Fitting an antibody to a bacterial CBS domain-containing protein

How does an antibody grip a surface where acidic side chains lie among oily and basic ones? Covering a nonpolar patch is usually favorable, but burying a charge strips away water that a new partner must replace. This site on a bacterial CBS domain-containing protein poses that problem across its loops and helices.

The target sequence is: MLVENVMTPKEKLIVISPMSTVREALKLMKEHKVRSVIVDKNTEDGAYGLLTFKNILQSIVAEDGDIDLLNVYDIATTPAFSVSAKLDVKYAAKMMVQNSIKRLLVIDNNELYGILTMTDIIGILMDSVE

The starting antibody Fv, with heavy and light variable domains, is: VH: QVQLQQSDAELVKPGASVKISCKASGYRSTRYFIHWVKQKPEQGLEWIGYIIPANGIKKYNEKFKGKATLTADKSSSTAYMQLNSLTSEDSAVYFCKMSPYGYWGQGTTLTVSS VL: DIVMTQSQKFMSTSLGNRVSVTCKASQNILFFLAWFQQKPGQSPKTLIYSADIRFSGVPDRFTGSGSGTDFTLTINNVQSEDLAEYFCQQYLGMSLTFGGGTKLEIK

Backbone model:
């Protein structure tokens, strides 16, 4: 089972500019009912990032950050952890467990193909139990 | 209180270069984007590019590659735009603009005249 | 490039009236739209960002609305100090583009 067979494809992903405010990121997450957004590259050779509820909780709530004075670039994880679309899903799961992460971007040749979540992989395992 | 202070107006000859500054003050974050914008009355507002002063990462509008060079000095919170090989088409008011805060500098008038 | 179109170059109104300045994007830009006010001889001043959020210090008679491709800046109870040019700007991606502007005159 390859990552590309399990992942959420790029067409369903929400991408935000790194220069957007945290308020704008929250508005986007609320509107699309998502818990993470992909942070676009700031240069052609740059890396994609990931902004999650954890980033926001840490920077805004725990550290008393201002959602109008911080941008996505300030608080997002850049580069985001990533895997190839052609990787076997079990190795992606191992990477998630070893690094205590729930989400991996799917990137080949510096191009975004999708996102793989721990929930996506667990769903496959649950289906196999029957 | 966030302020963007630009350098004074410039009168220069064709073929010369000029370097315009934009100093940021009164903000809490050190990671912001400084955009540069050109304004001619008949042509409206035109985006030149941005720079992140904290690390020097930059992006240019393709139309301004080779014309504009963006740099920054993070220790002084100052961004710079150098314009090269000046012609009368470069005569304009140039603004710096901060993201995410939506603040604008006061503008720097550049006049390129023989 | 995302093209921003302000179809009305000039608008004329009277004190106390309500005016609406429109802006159209060539593609869906979600809510990543800002409005600026520029008075003669001055730098632009941010009025609205995120399509409908007033910037600090902006009077509540300025409101923004719309999403996707069609956006409106509404000025209620127009005052003499509202004589200015109004621009929209998209910031969906890393490149900015601006509308051509709408000049508001007060009779």
């Amino acid at each position: 089972m390859l990552v590309e067979n399990v992942m959420t494809p790029k067409e369903k992903l929400i991408v935000i500019s790194p220069m957007s405010t945290v308020r704008e990121a929250l508005k986007l997450m609320k509107e699309h009912k998502v818990r993470s957004v992909i942070v676009d590259k700031n240069t052609e050779d740059g890396a994609y990032g990931l902004l999650t509820f954890k980033n926001i909780l840490q920077s805004i709530v725990a550290e008393d950050g201002d959602i109008d004075l911080l941008n996505v670039y300030d608080i997002a994880t850049t580069p985001a952890f990533s895997v190839s679309a052609k990787l076997d899903v079990k190795y992606a799961a191992k990477m998630m467990v070893q690094n205590s992460i729930k989400r991996l971007l799917v990137i080949d040749n510096n191009e975004l193909y999708g996102i793989l979540t721990m929930t996506d992989i667990i769903g496959i395992l649950m289906d196999s139990v029957e | 209180q966030v302020q963007l202070q630009q350098s004074d107006a410039e009168l220069v000859k064709p073929g010369a270069s000029v370097k315009i500054s934009c100093k940021a003050s009164g903000y809490r974050s050190t990671r912001y984007f400084i955009h540069w914008v050109k304004q001619k009355p008949e042509q409206g507002l035109e985006w030149i590019g941005y720079i992140i002063p904290a690390n020097g990462i930059k992006k240019y509008n393709e139309k301004f590659k080779g014309k504009a060079t963006l740099t920054a000095d993070k220790s002084s919170s100052t961004a710079y735009m150098q314009l090269n090989s000046l012609t009368s088409e470069d005569s304009a008011v140039y603004f710096c603009k901060m993201s995410p805060y939506g603040y604008w500098g006061q503008g720097t008038t550049l006049t390129v005249s023989s | 490039d995302i093209v921003m179109t302000q179809s009305q170059k000039f608008m004329s109104t009277s004190l106390g009236n309500r005016v609406s300045v429109t802006c159209k994007a060539s593609q869906n830009i979600l809510f990543f739209l800002a409005w600026f006010q520029q008075k003669p001889g001055q730098s632009p001043k941010t009025l609205i960002y995120s399509a409908d959020i007033r910037f600090s210090g902006v009077p509540d008679r300025f409101t923004g609305s719309g999403s996707g491709t069609d956006f409106t800046l509404t000025i209620n109870n127009v005052q003499s100090e509202d004589l200015a040019e109004y621009f929209c700007q998209q910031y969906l991606g890393m490149s900015l583009t601006f509308g051509g502007g709408t000049k508001l005159e007060i009779k």

Every structure and every effect on binding here comes from computation rather than experiment. Numbering is sequential along each chain, and residues marked heavy or light belong to the antibody.

1. Assume light L30Y is introduced: is binding predicted to drop? No, it is predicted to stay about level. The leucine in CDR-L1 only grazes target L28, whereas tyrosine rests against target L28 and H32. Elsewhere, heavy S29 and light Y49 lose hydrogen bonds and heavy F33 leaves target Y73, which may cancel the gain. The starting design stays.

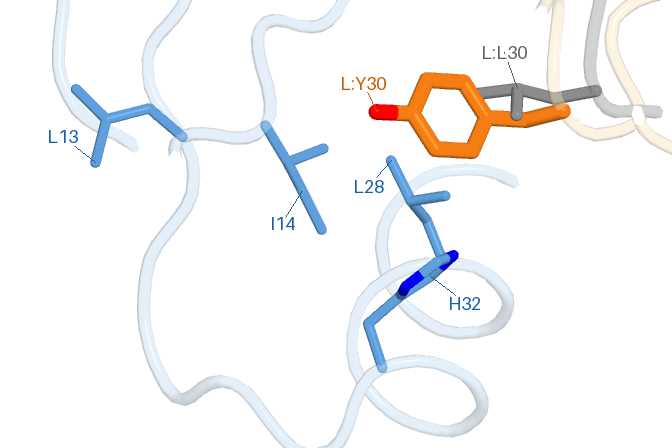
Light L30Y is shown near target L28 and H32, with the old side chain gray, the new one orange and target residues blue. These views use one predicted model apiece and draw its polar contacts as dashes; the text follows the consensus of the predictions, so the two can differ.

2. Does heavy Y50R damage predicted binding? It does, severely, and is discarded. The tyrosine in CDR-H2 hydrogen-bonds to the backbone of target N42. Arginine can also donate hydrogen bonds, but a flexible, charged chain may be a poor substitute for the ring. The variant cannot be placed reliably on the target, so its contacts are unknown.

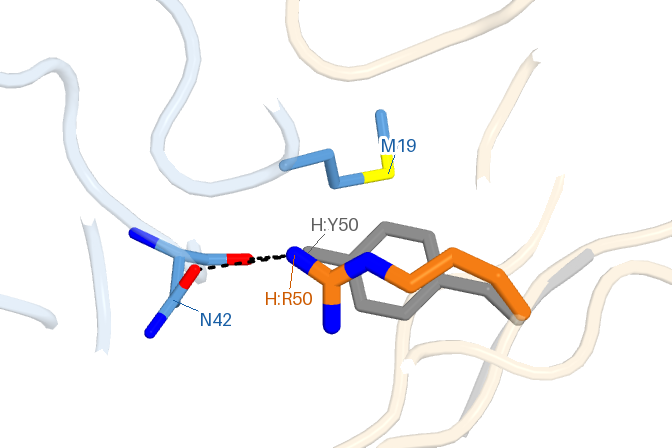
Heavy Y50R is shown with target M19 and N42.

3. Would one expect heavy R31P/H35F/Y50R to bind less well than the best design so far? Yes, far weaker binding is expected, and the set is dropped. Originally heavy R31 lies against target Y73 and D74, and heavy H35 against target M19. No dependable arrangement emerges for the variant. Since Y50R is harmful alone, the other replacements cannot be judged.

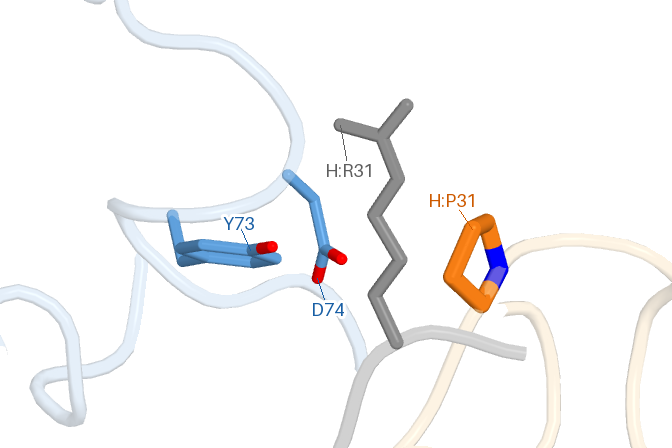
Heavy R31P is shown with target Y73 and D74.

4. How does predicted binding shift, if at all, with heavy S29D? It shifts sharply downward, so serine stays. This CDR-H1 serine hydrogen-bonds to target D74. Aspartate would bring one negative charge toward another, making repulsion a plausible cause, though the modelled complex is too uncertain to confirm it.

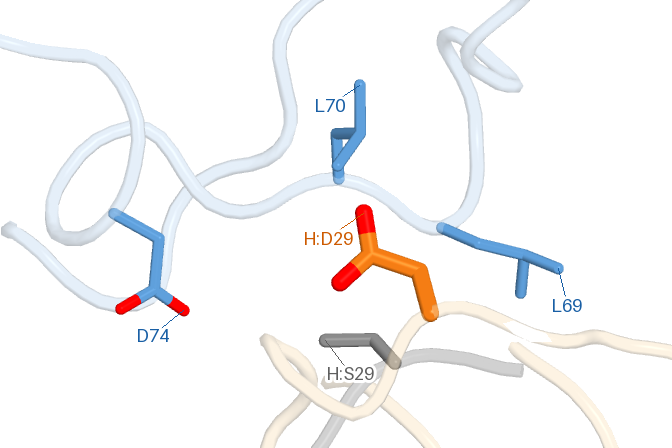
Heavy S29D is shown with target L69, L70 and D74.

5. Suppose light F32R is made: is binding predicted to fall? Yes, steeply, and the replacement is rejected. The CDR-L1 phenylalanine presses against target I16 and E24, while the variant has no trustworthy placement. Although arginine might seem a natural partner for glutamate, this spot probably needs the ring's nonpolar face.

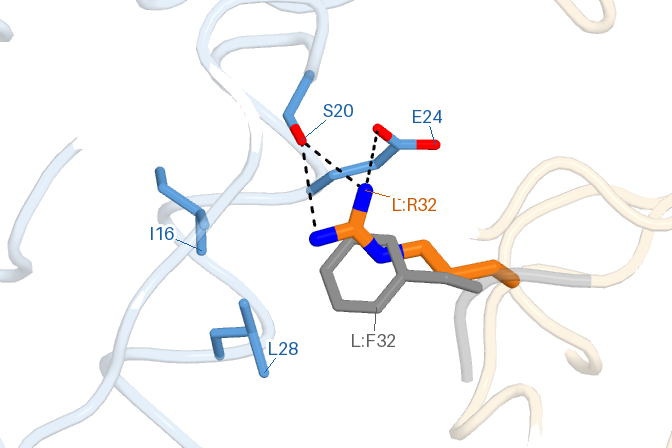
Light F32R is shown with target I16, S20, E24 and L28.

6. Does heavy S29Y harm predicted binding? It does not; binding is predicted to improve, and the replacement is carried forward. Serine's bond to target D74 gives way to a hydrogen bond with the backbone of target D66, and the ring settles against target D66, L69 and L70. Reaching these leucines without adding charge probably outweighs the loosened contact between light I53 and target R23.

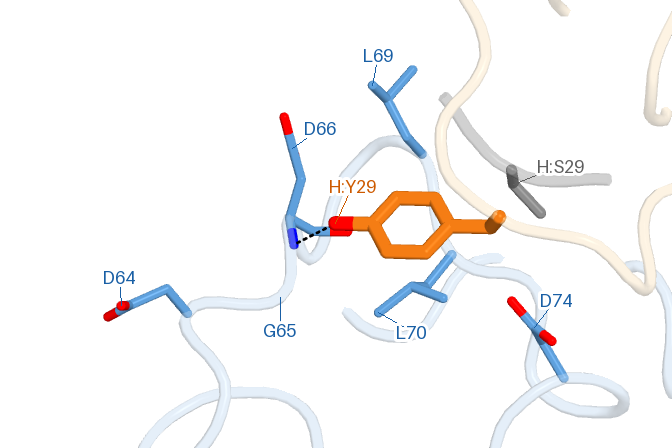
Heavy S29Y is shown with target D66, L69, L70 and D74.

7. Should heavy T30I/P100F with light I53F be expected to weaken binding? Yes, weaker binding is predicted, and none is kept. Heavy T30 skims target D74, and heavy P100 in CDR-H3 skims target M19 and N71, but neither successor finds a steady contact. Light F53 leans on target R23 more than isoleucine does, while heavy F33 loses target Y73. No single replacement can be blamed.

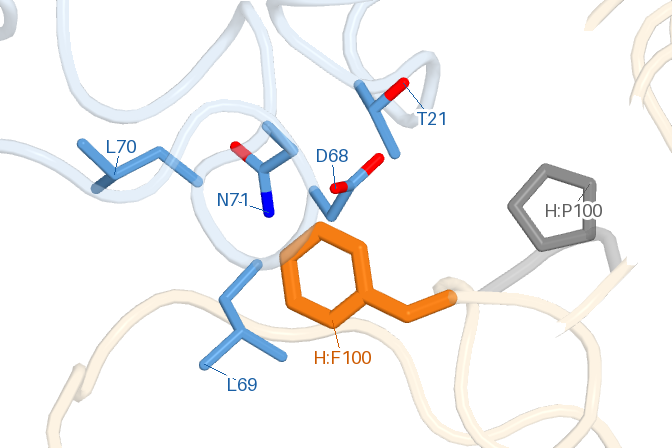
Heavy P100F is shown near target D68, L69, L70 and N71, with the old binder laid onto the new pose.

8. Which way, if either, does heavy Y27F move predicted binding? It hardly moves, so tyrosine stays. Neither ring holds a steady target contact from this CDR-H1 position, which may explain the indifference. Elsewhere, light G93 gains a backbone hydrogen bond to target S17, and light M94 slips off target M19.

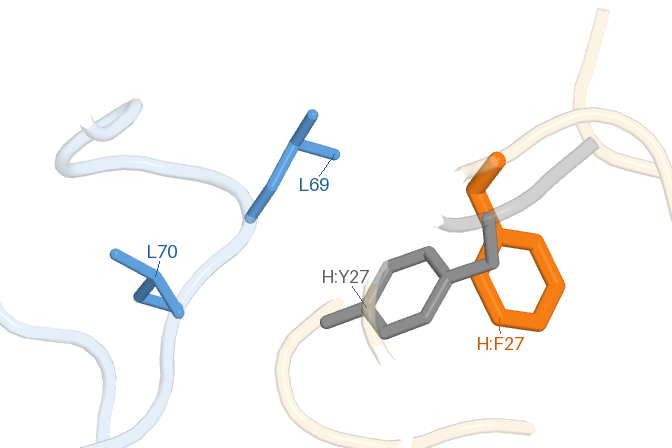
Heavy Y27F is shown with target L69 and L70.

9. Assume light M94T is introduced: is binding predicted to drop? No, it is predicted to rise, and threonine joins the best design so far. Methionine in CDR-L3 touches target P18, M19 and N42, of which threonine keeps only P18. However, hydrogen bonds appear from heavy Y50 to target N42 and from the light G93 backbone to target S17. The shorter side chain may let its neighbors sit better.

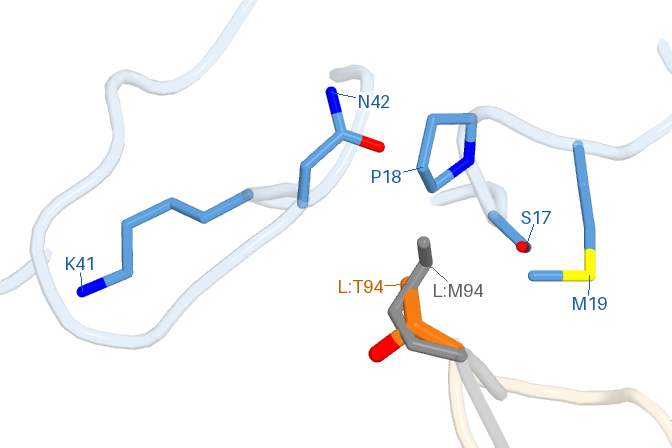
Light M94T is shown with target S17, P18, M19 and N42.

10. Does heavy F33V damage predicted binding? It does, badly, so phenylalanine stays. This CDR-H1 ring spans target P18, M19, N42, N71 and Y73, whereas valine reaches only M19. Heavy Y29 and H35 also lose packing, and heavy R31 changes partners, gaining a salt bridge to target D74. That charge pair apparently cannot make up for the missing ring.

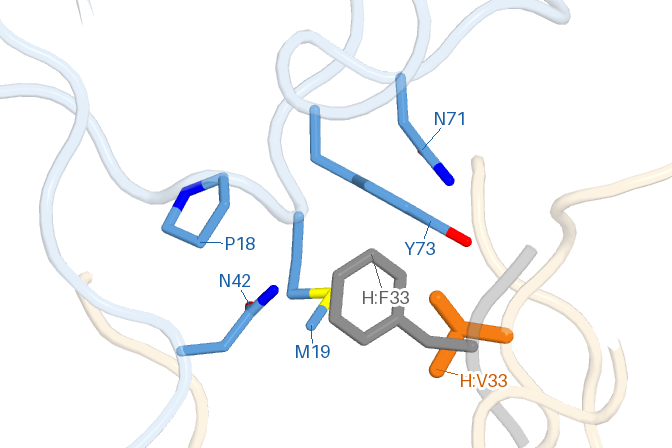
Heavy F33V is shown with target P18, M19, N42, N71 and Y73.

11. Would one anticipate weaker binding from heavy Y32F? No, comparable binding is predicted, and the design is unchanged. Either ring merely brushes target N71 from CDR-H1, so the hydroxyl seems to contribute little.

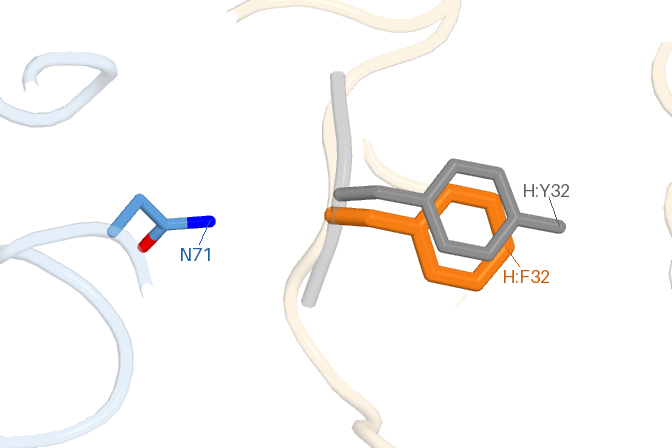
Heavy Y32F is shown with target N71.

12. How does predicted binding respond to heavy I57V? It stays about the same, and valine is not adopted. Both side chains rest against target N42 from CDR-H2, suggesting that isoleucine's extra carbon is dispensable.

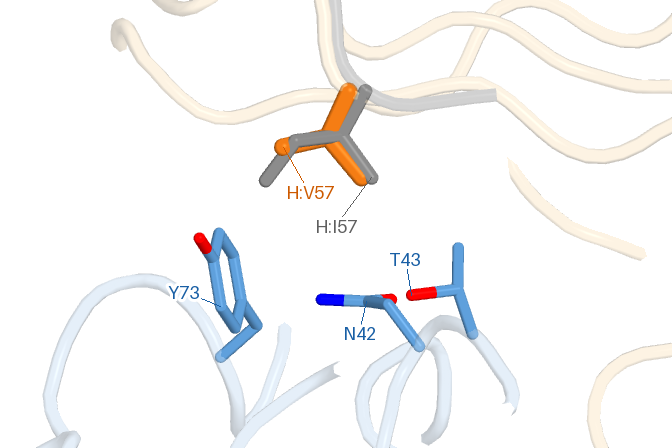
Heavy I57V is shown with target N42, T43 and Y73.

13. Suppose heavy Y27W is made: is binding predicted to fall? No, it is predicted to hold roughly level, and tyrosine remains. In the best design so far, this tyrosine now lies against target L69 and hydrogen-bonds to its backbone. Tryptophan keeps the packing without the bond, so either the bond matters little or the larger ring compensates.

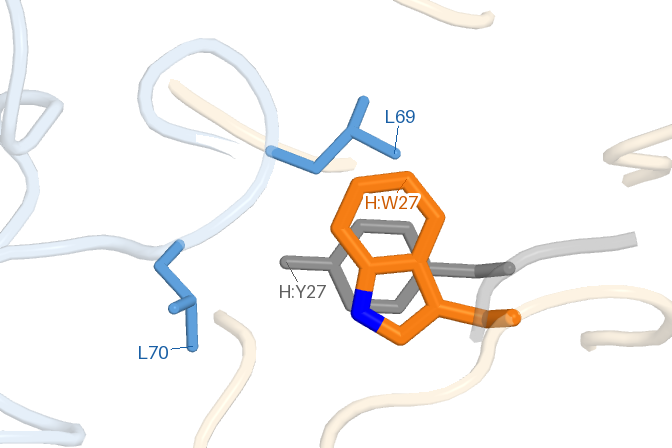
Heavy Y27W is shown with target L69 and L70.

14. Does heavy R31K/N55D/I57A impair predicted binding? It does not; the prediction improves, and all three are kept. Lysine preserves arginine's backbone hydrogen bond to target N71 and its packing against target Y73 and D74. Aspartate, like asparagine, hydrogen-bonds to target Y73, perhaps more strongly as a charged acceptor. Alanine largely withdraws from target N42, which heavy I52 now contacts. Meanwhile heavy Y50 loses its added bond to target N42, and light D52 its salt bridge to target K27. These contacts neither clearly explain the gain nor single out a replacement.

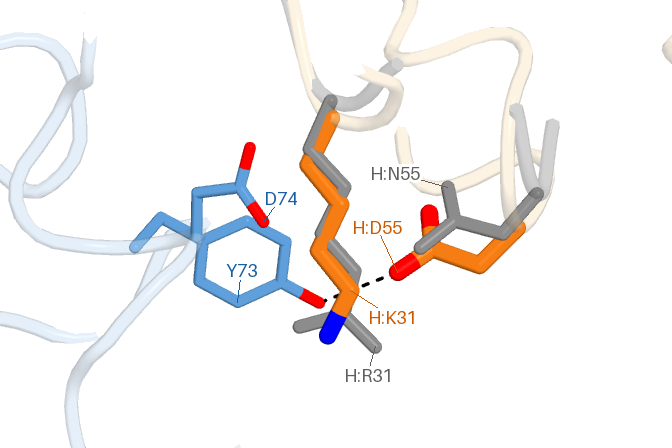
Heavy R31K/N55D is shown with target Y73 and D74.

15. Would one expect heavy Y50P with light S50W/I53V to bind less well? Yes, much weaker binding is expected, and the set is discarded. Beforehand, heavy Y50 contacts target M19 and the N42 backbone, light S50 in CDR-L2 hydrogen-bonds to target E24, and light I53 grazes target R23. Proline removes a ring and hydroxyl, and tryptophan may crowd the glutamate, but without a credible complex the cause remains open.

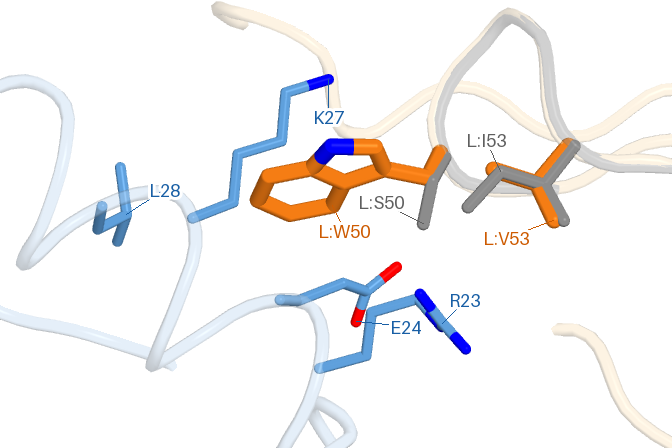
Light S50W/I53V is shown near target R23, E24, K27 and L28, with the variant laid onto the earlier design's pose.

The best design overall carries heavy S29Y/R31K/N55D/I57A and light M94T. It is predicted to bind far better than the start, with a confidently modelled interface.

Its sequence is: VH: QVQLQQSDAELVKPGASVKISCKASGYRYTKYFIHWVKQKPEQGLEWIGYIIPADGAKKYNEKFKGKATLTADKSSSTAYMQLNSLTSEDSAVYFCKMSPYGYWGQGTTLTVSS VL: DIVMTQSQKFMSTSLGNRVSVTCKASQNILFFLAWFQQKPGQSPKTLIYSADIRFSGVPDRFTGSGSGTDFTLTINNVQSEDLAEYFCQQYLGTSLTFGGGTKLEIK

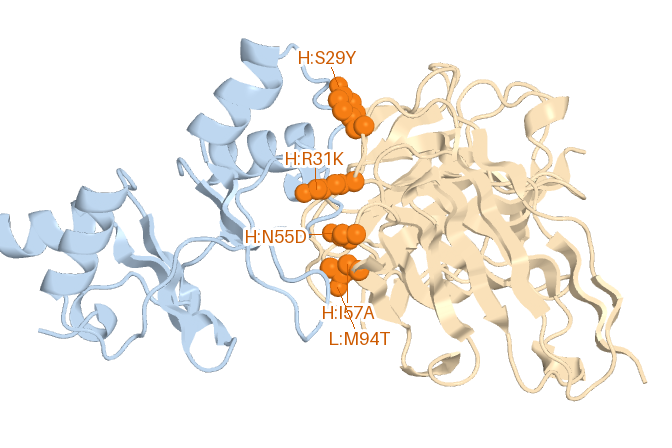
The whole final complex is shown with the target pale blue, the binder pale orange and side chains that differ from the start as orange spheres.

For this target, the predictions favor aromatic side chains at the main contacts: heavy F33 over target P18, M19 and Y73, light F32 against target I16 and E24, and tyrosines at heavy 29 and 50 that combine packing with hydrogen bonds to the target backbone. Neutral hydroxyls on light Y49, S50 and Y91 serve target D68 and E24. A compact threonine is favored at light 94, as are heavy K31, D55 and A57 taken together, while heavy 27 and 32 tolerate the other rings tried. The predictions argue against shrinking heavy 33, placing an acid at heavy 29, or trading the ring at heavy 50 or light 32 for arginine, however inviting the target's acidic surface looks.